# A minibinder against a bacterial NIPSNAP family protein

The binder covered a surface of this bacterial NIPSNAP family protein where helices meet a loop and neighbouring strands, mixing hydrophobic side chains with charged ones. All structures and outcomes described here came from prediction, and none was measured.

Target sequence: MYQLRIYKVNPEKREAFHDRFKNHAMRIMQKYEFSMVAMWESFTEHDLEFIYILDWPDIETMKIQWEAFLADQEWIDIKKKMDLDIGEPVLQVTDRILNPIEYSPISTIQVP

Starting binder, 65 residues: SITVPELIEEWAKIVRANVAVQEPESLKETGMEELERMIEENGLSPEDRAEALAEGRLALRIILH

Folding the sequences together gives this model.
């Protein structure tokens, strides 16, 4: 199963968001066995969005590993420091569970 | 009797357990509703209630982002 995450990001804090994600979030997610499929950025007139897809074996594993990731003290400290220094760059989070559709050109994703 | 930090940690565990299965904007609302319920159940003083609500709003921002 796949998990779609959409962050609405404050454009004034774009660099800080990407620095935090690439230098910290990715590494800590790997510690908790997150399987990152892909990441994208989307700009509209009013919105900057960061979009990523995770691959999970099942919903139980997703719950356990998300809980562990969010309880990680290093991750908590990193988010607290950024919030104090410049304010939290993520304004809103959207989360959706995606199930493969058989007739899709890519119905399952293999990460090498 | 429970301290404010202890109440917030127990509550934060509940919020974290729901991040992956509940819409984030809904979790903001239900998270604060649960915190208010826990405050009432534990009979916090008015000062401790105000502190717990302020700490809860901060913790939600950290957890959800």
């Amino acid at each position: 199963m796949y998990q779609l995450r959409i962050y609405k990001v404050n454009p004034e804090k774009r660099e800080a968001f990407h620095d935090r994600f690439k230098n910290h979030a990715m590494r800590i997610m790997q510690k908790y066995e997150f399987s990152m499929v892909a990441m994208w950025e989307s700009f509209t007139e009013h919105d900057l969005e960061f979009i990523y897809i995770l691959d999970w074996p099942d919903i139980e594993t997703m719950k356990i590993q998300w809980e562990a990731f969010l309880a990680d003290q290093e991750w908590i400290d990193i988010k607290k420091k950024m919030d104090l220094d410049i304010g939290e760059p993520v304004l809103q989070v959207t989360d959706r569970i995606l199930n493969p559709i058989e007739y899709s050109p890519i119905s399952t994703i293999q990460v090498p | 009797s429970i301290t404010v930090p202890e109440l917030i940690e127990e509550w934060a565990k509940i919020v974290r357990a729901n991040v992956a299965v509940q819409e984030p904007e809904s979790l903001k609302e239900t998270g604060m509703e649960e915190l208010e319920r826990m405050i009432e159940e534990n009979g916090l003083s008015p000062e401790d209630r105000a502190e717990a609500l302020a700490e809860g709003r901060l913790a939600l921002r950290i957890i959800l982002h």

In the starting model, binder Arg16 and Val19 of helix 1 lay against target Leu70, and the following loop covered target Met62, Lys63 and Trp66. Binder Pro24 opened helix 2 against a target strand, while helix 3 and the C-terminal tail ran from target Lys79 to Val90. Every substitution below was in the binder.

## Round 1: p.Pro24Val/p.Ile62Met

With p.Pro24Val/p.Ile62Met, the binder was predicted to bind more weakly than the start. Pro24 had packed on target Val93 and Asp95, while Ile62 had packed on target Lys79 and Lys80 and hydrogen-bonded to Lys79 through its backbone. The variant had no reliable pose. Both replacements were hydrophobic, so shape or rigidity may have mattered at either site.

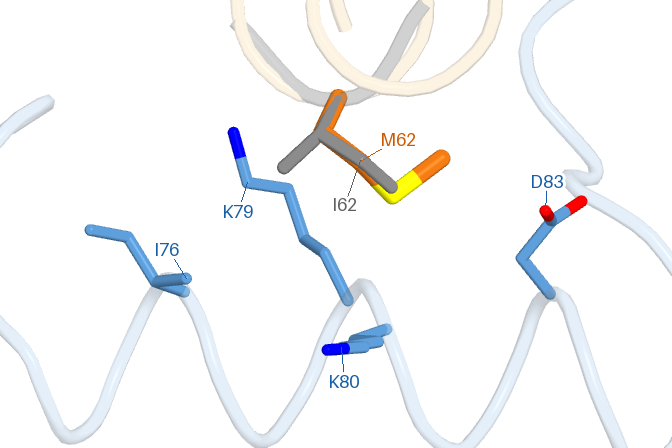
p.Ile62Met near target Lys79 and Lys80, with the old side chain gray, the new one orange and target residues blue. Here and below, any dashes link polar atoms that lie close in one sampled model; some don't hold up in repeat predictions, and the text doesn't count them.

## Round 2: p.Arg16Val

p.Arg16Val lowered computed binding. Arg16 had rested on target Leu70 and Ala71, whereas the valine variant could not be placed with confidence. Arginine has a long hydrocarbon stem, whose reach a short, branched valine probably could not match.

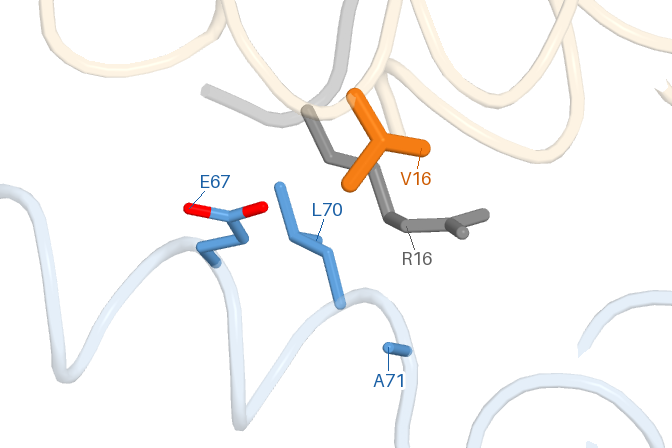
p.Arg16Val beside target Glu67, Leu70 and Ala71.

## Round 3: p.Lys28Tyr/p.Ile63Lys

The pair p.Lys28Tyr/p.Ile63Lys was inferior by the score. Binder Lys28, in helix 2, had only grazed target Leu91, and Ile63, in helix 3, had brushed target Leu70 and Lys79. The new pose was uncertain. A positive charge near Lys79 may have been unfavorable, but the tyrosine could also have been responsible.

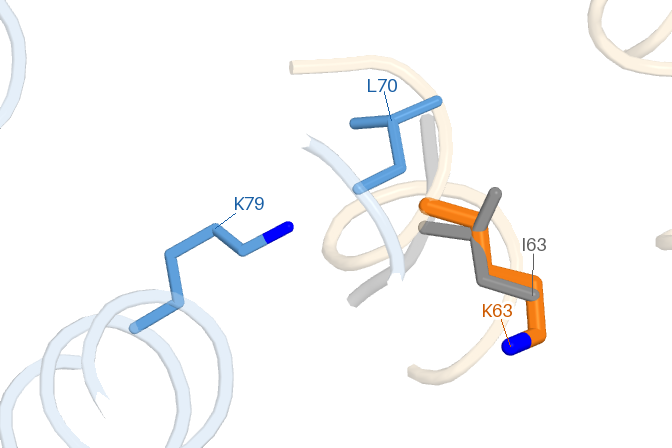
p.Ile63Lys near target Leu70 and Lys79.

## Round 4: p.Arg16Glu/p.Ala17Arg

After p.Arg16Glu/p.Ala17Arg, computed binding went down. Binder Ala17 had been just within reach of target Glu67, a plausible partner for arginine, but no dependable pose emerged. Losing the packing of Arg16, or adding an acid near Glu67, may have outweighed any attraction.

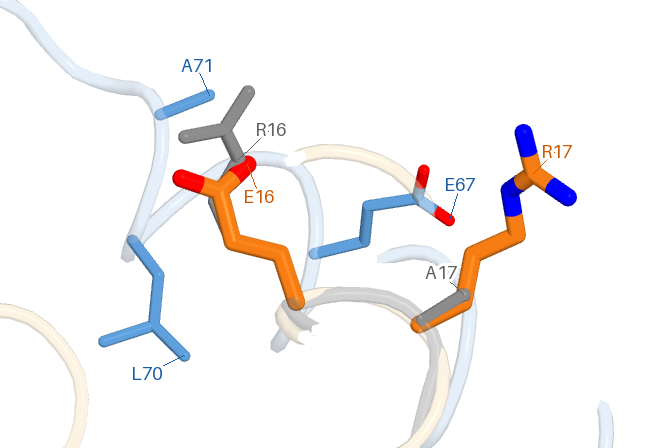
p.Arg16Glu/p.Ala17Arg laid onto the earlier design's pose, near target Glu67, Leu70 and Ala71.

## Round 5: p.Val19Tyr/p.Ile63Gln

p.Val19Tyr/p.Ile63Gln left computed binding about the same, and the start remained the best design so far. Tyr19 kept valine's contact with target Leu70, added packing on Trp66 and hydrogen-bonded to Arg5. Gln63 only skimmed Leu70. Binder Glu25, Leu58 and Leu64 also gained contacts, while Ala20 lost target Trp66. The additional contacts brought no net benefit.

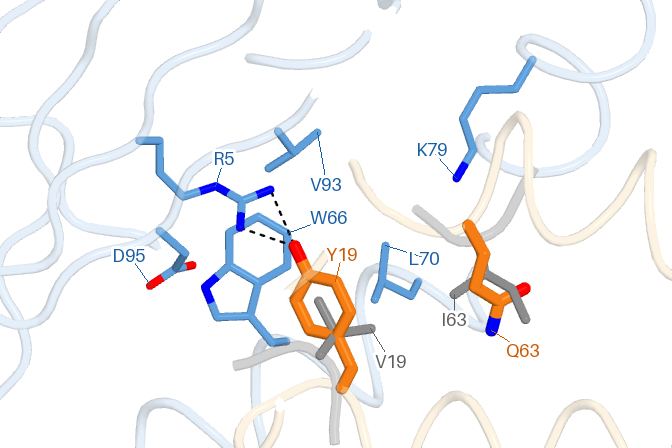
p.Val19Tyr/p.Ile63Gln with target Arg5, Trp66, Leu70 and Lys79.

## Round 6: p.Arg16Lys

The p.Arg16Lys variant was predicted to bind worse. Although lysine preserved the charge, the model no longer settled on a pose. This suggested that arginine's length or flat guanidinium group mattered beside target Leu70 and Ala71.

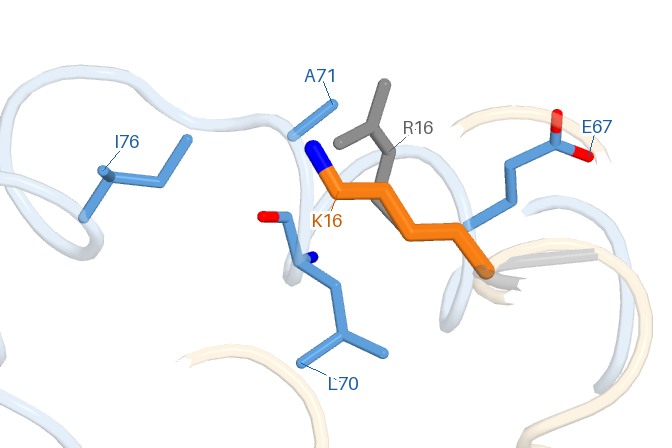
p.Arg16Lys laid onto the earlier design's pose, near target Leu70 and Ala71.

## Round 7: p.Trp11Phe

With p.Trp11Phe, the binder was predicted to bind far more tightly, and this became the best design so far. Neither ring at this helix 1 position made steady contact with the target, so the contacts did not explain the gain. The smaller phenylalanine may have fitted the binder's own fold better.

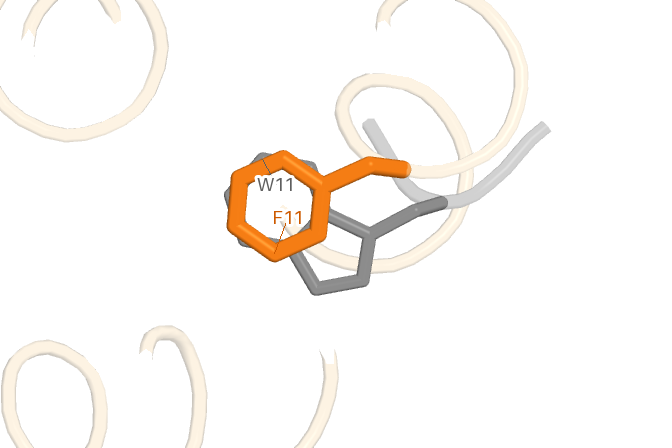
p.Trp11Phe, with no target residue close enough to be drawn.

## Round 8: p.Ala17Phe/p.Val19Ala

On the Phe11 design, p.Ala17Phe/p.Val19Ala sent computed binding sharply down. Phe17 now packed on target Glu67, and binder Glu25 hydrogen-bonded to the backbone of target Val93, but Ala19 scarcely reached Leu70. Trading hydrophobic packing for a ring against an acid was a plausible cause, although the substitutions were not separated.

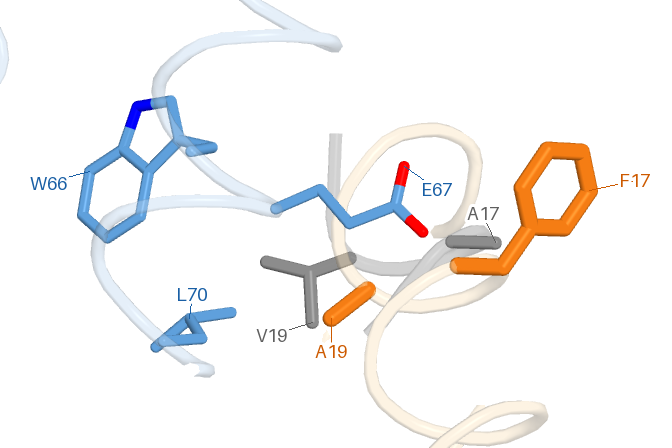
p.Ala17Phe/p.Val19Ala beside target Trp66, Glu67 and Leu70.

## Round 9: p.Arg16Tyr/p.Ile62Tyr

The double substitution p.Arg16Tyr/p.Ile62Tyr was predicted to bind much worse, and left no trustworthy pose. It replaced the binder residues resting on target Leu70 and Ala71 and on Lys79 and Lys80. A rigid ring may have been a poor substitute at either site.

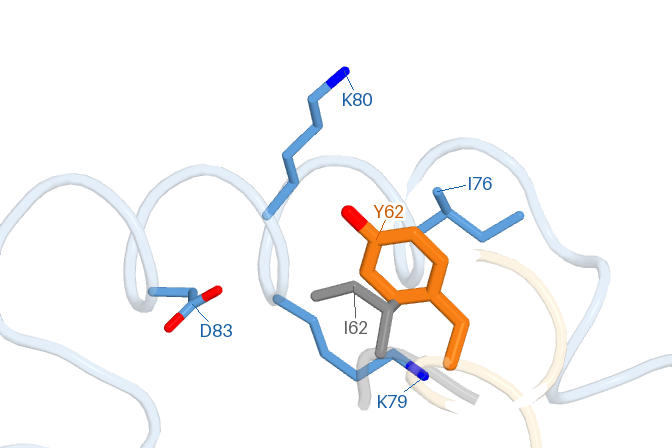
p.Ile62Tyr near target Ile76, Lys79, Lys80 and Asp83.

## Round 10: p.Ile63Gln/p.His65Met

Combining p.Ile63Gln/p.His65Met gave a design far inferior by the score. Binder His65, at the C-terminus, had packed on target Glu88 and Val90, but the variant's position was unresolved. Gln63 had been tolerated alongside Tyr19, which cast some suspicion on the loss of the histidine ring without establishing it as the cause.

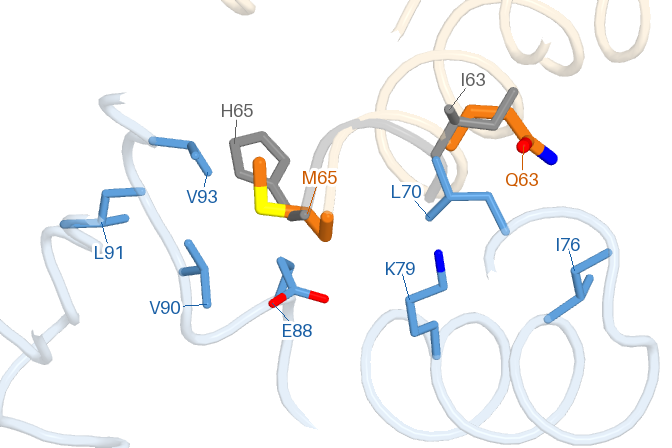
p.Ile63Gln/p.His65Met near target Leu70, Lys79, Glu88 and Val90.

## Round 11: p.Pro24Glu/p.Lys28Asp

With p.Pro24Glu/p.Lys28Asp, computed binding fell steeply. Proline's packing on target Val93 and Asp95 gave way to an uncertain pose. Glu24 may have been repelled by Asp95, and losing proline may have loosened the start of helix 2. The share due to Asp28 was unknown.

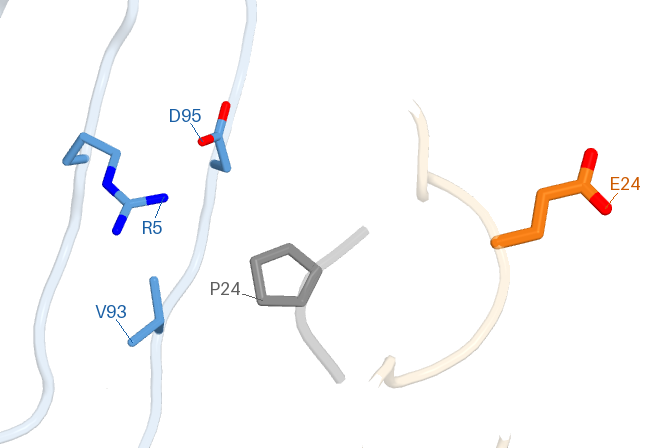
p.Pro24Glu laid onto the earlier design's pose, near target Arg5, Val93 and Asp95.

## Round 12: p.Arg16Lys/p.Ala17Val

The p.Arg16Lys/p.Ala17Val design was predicted to bind far more weakly. No convincing pose replaced the packing on target Leu70 and Ala71, as with Lys16 alone. Val17, a relatively poor helix former, may have added to the loss.

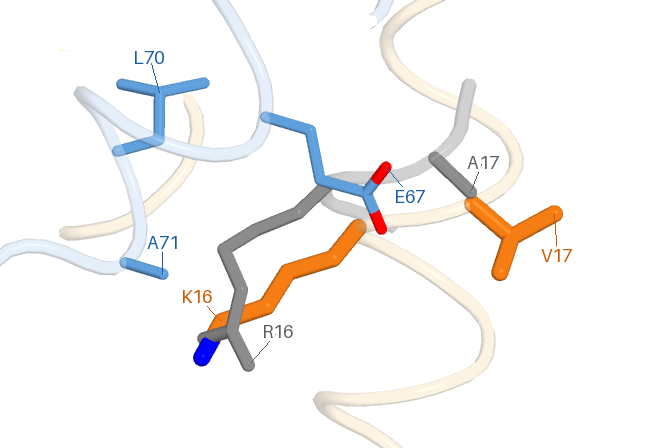
p.Arg16Lys/p.Ala17Val beside target Glu67, Leu70 and Ala71.

## Round 13: p.Val19Ile

p.Val19Ile reduced computed binding. Isoleucine packed on target Leu70 just as valine had, so the contacts offered no explanation. Simple crowding was doubtful, since the larger tyrosine had been accommodated in round 5.

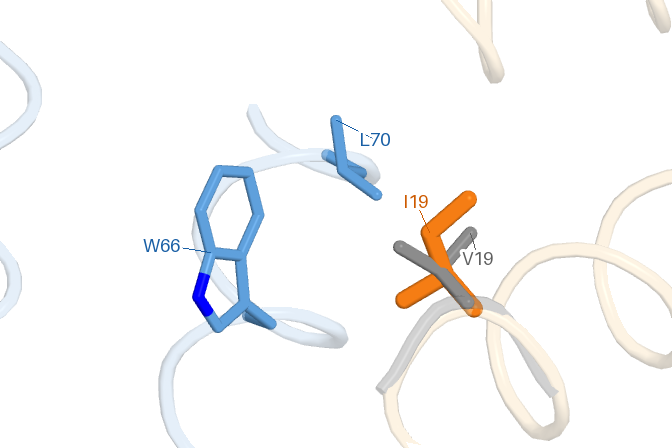
p.Val19Ile beside target Trp66 and Leu70.

## Round 14: p.Ala20Phe

The loop substitution p.Ala20Phe was about level by the score and was not kept. In the Phe11 design, Ala20 had packed on target Lys63, and the ring extended this to Met62, Trp66 and Asp95. Binder Leu58 and His65 gained contacts too, but Pro24 lost target Val93 and Asp95, and Glu25 lost Gln92. The gains apparently came at the expense of helix 2.

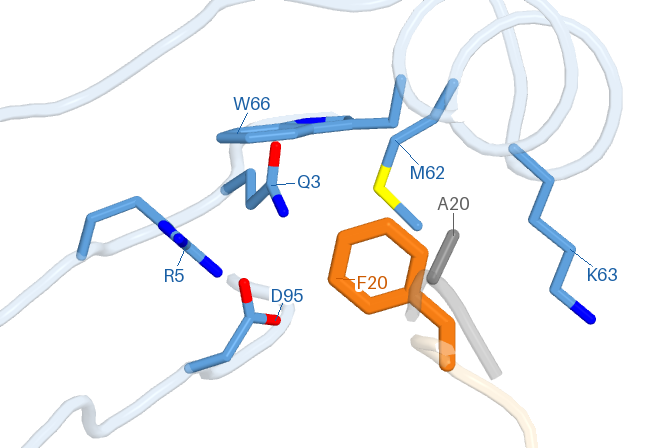
p.Ala20Phe among target Met62, Lys63, Trp66 and Asp95.

## Round 15: p.Arg61Ile

After p.Arg61Ile in helix 3, the binder was predicted to bind worse. Isoleucine retained packing on target Glu88 but could not form arginine's salt bridge with Asp83. New contacts from binder His65 to target Val90 and Leu91 apparently did not compensate.

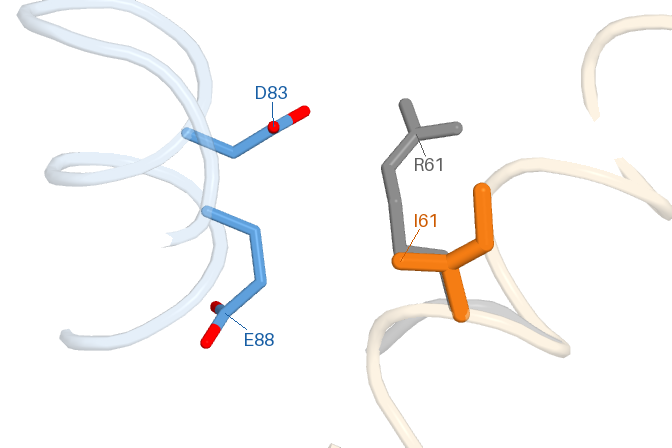
p.Arg61Ile beside target Asp83 and Glu88.

## Round 16: p.Val21Ile/p.His65Tyr

With p.Val21Ile/p.His65Tyr, computed binding went up, and both joined Phe11 in the best design so far. Ile21 packed on target Lys63 as valine had, and binder Ala20 picked up Met62. Tyr65 kept target Glu88 and Val90, spread onto Leu91, Gln92 and Val93, and hydrogen-bonded through its backbone to Lys79. A larger ring plausibly suited this strand surface, though neither substitution was tested alone.

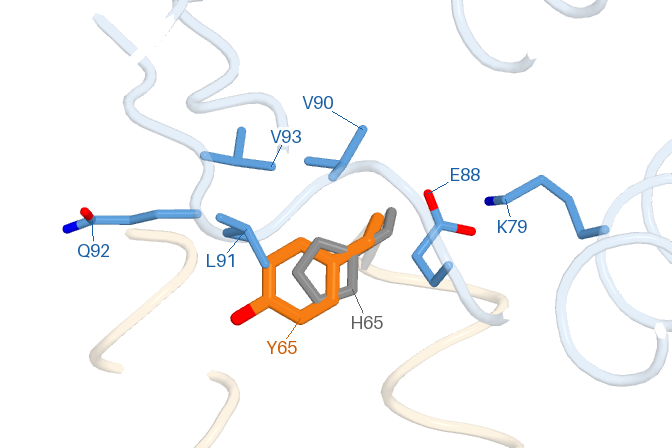
p.His65Tyr with target Lys79, Glu88, Val90, Leu91, Gln92 and Val93.

## Round 17: p.Arg61Leu

The p.Arg61Leu variant was predicted to bind much more weakly. Leucine held neither the salt bridge to target Asp83 nor the packing on Glu88, and binder Ile62 lost contact with target Ile76. As with isoleucine, an uncharged side chain seemed ill suited to this acidic patch.

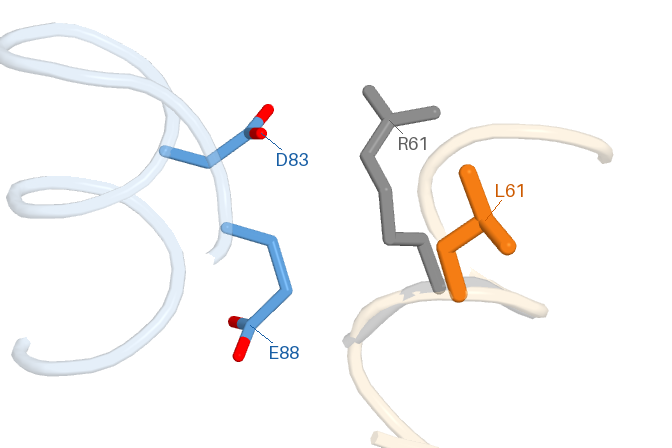
p.Arg61Leu near target Asp83 and Glu88.

## Round 18: p.Gly31Ala/p.Leu44Phe

p.Gly31Ala/p.Leu44Phe proved superior by the score, and both were carried forward. Neither position touched the target steadily before or after, and the only interface change was binder Ala20 losing target Lys63. Alanine may have stabilized helix 2, or phenylalanine may have improved packing around its loop, but the contacts could not account for the gain.

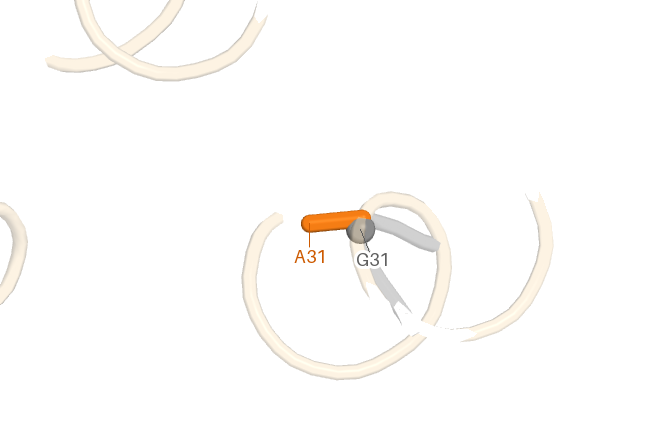
p.Gly31Ala, with no target residue near enough to be drawn.

## Round 19: p.Ser26Glu/p.Glu34Thr

With p.Ser26Glu/p.Glu34Thr, computed binding was essentially unchanged, and the pair was not retained. Both helix 2 positions lacked steady target contact before and after, consistent with their indifference to this shift of charge.

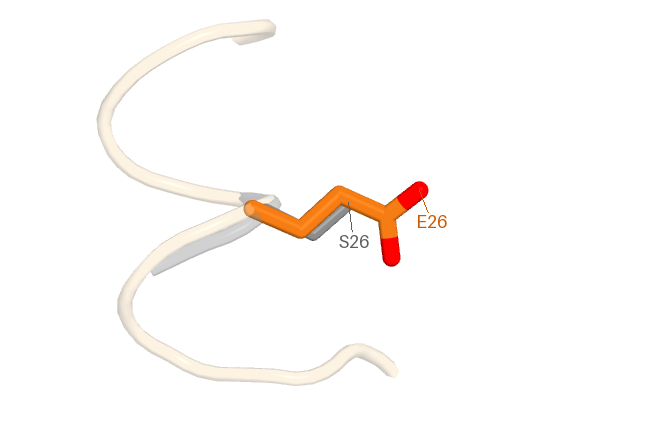
p.Ser26Glu, with no target residue within drawing range.

## The resulting design

The best design overall came from round 18 and carried p.Trp11Phe/p.Val21Ile/p.Gly31Ala/p.Leu44Phe/p.His65Tyr. It was predicted to bind far better than the start, with a confidently modelled interface.

Final sequence: SITVPELIEEFAKIVRANVAIQEPESLKETAMEELERMIEENGFSPEDRAEALAEGRLALRIILY

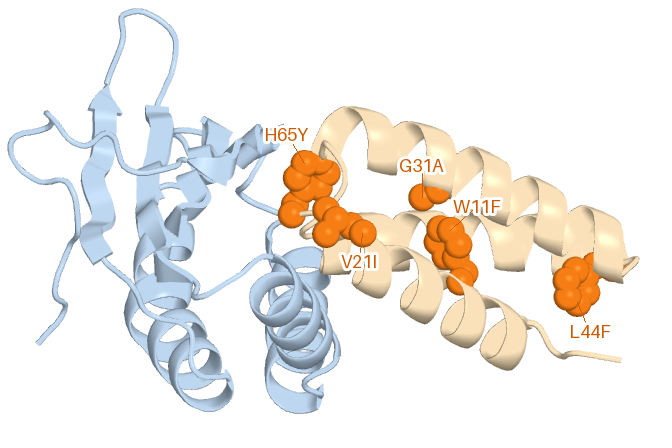
The whole final complex, with the target pale blue, the binder pale orange and side chains that differ from the start as orange spheres.

## What this target wants from a binder

Along the target's helices, the predictions favored binder Arg16 against Leu70 and Ala71, where even lysine fell short, and Val19 against Leu70. Alanine sufficed at binder position 20, over target Met62 and Trp66, with isoleucine at 21 against Lys63.

Across the rest of the site, they favored binder Arg61 paired with target Asp83, and tyrosine at 65 spanning the target from Glu88 to Val93. Binder Pro24 on target Val93 and Asp95, and Ile62 on Lys79 and Lys80, also appeared worth keeping, although they were only changed in pairs.

The predictions argued against replacing Arg16, putting an aliphatic residue at 61 or isoleucine at 19, and, less certainly, shrinking 19 or making helix 2 acidic at 24 and 28. Added contacts alone did not ensure better computed binding, whereas Phe11 and the Ala31/Phe44 pair improved it without steady contact with the target.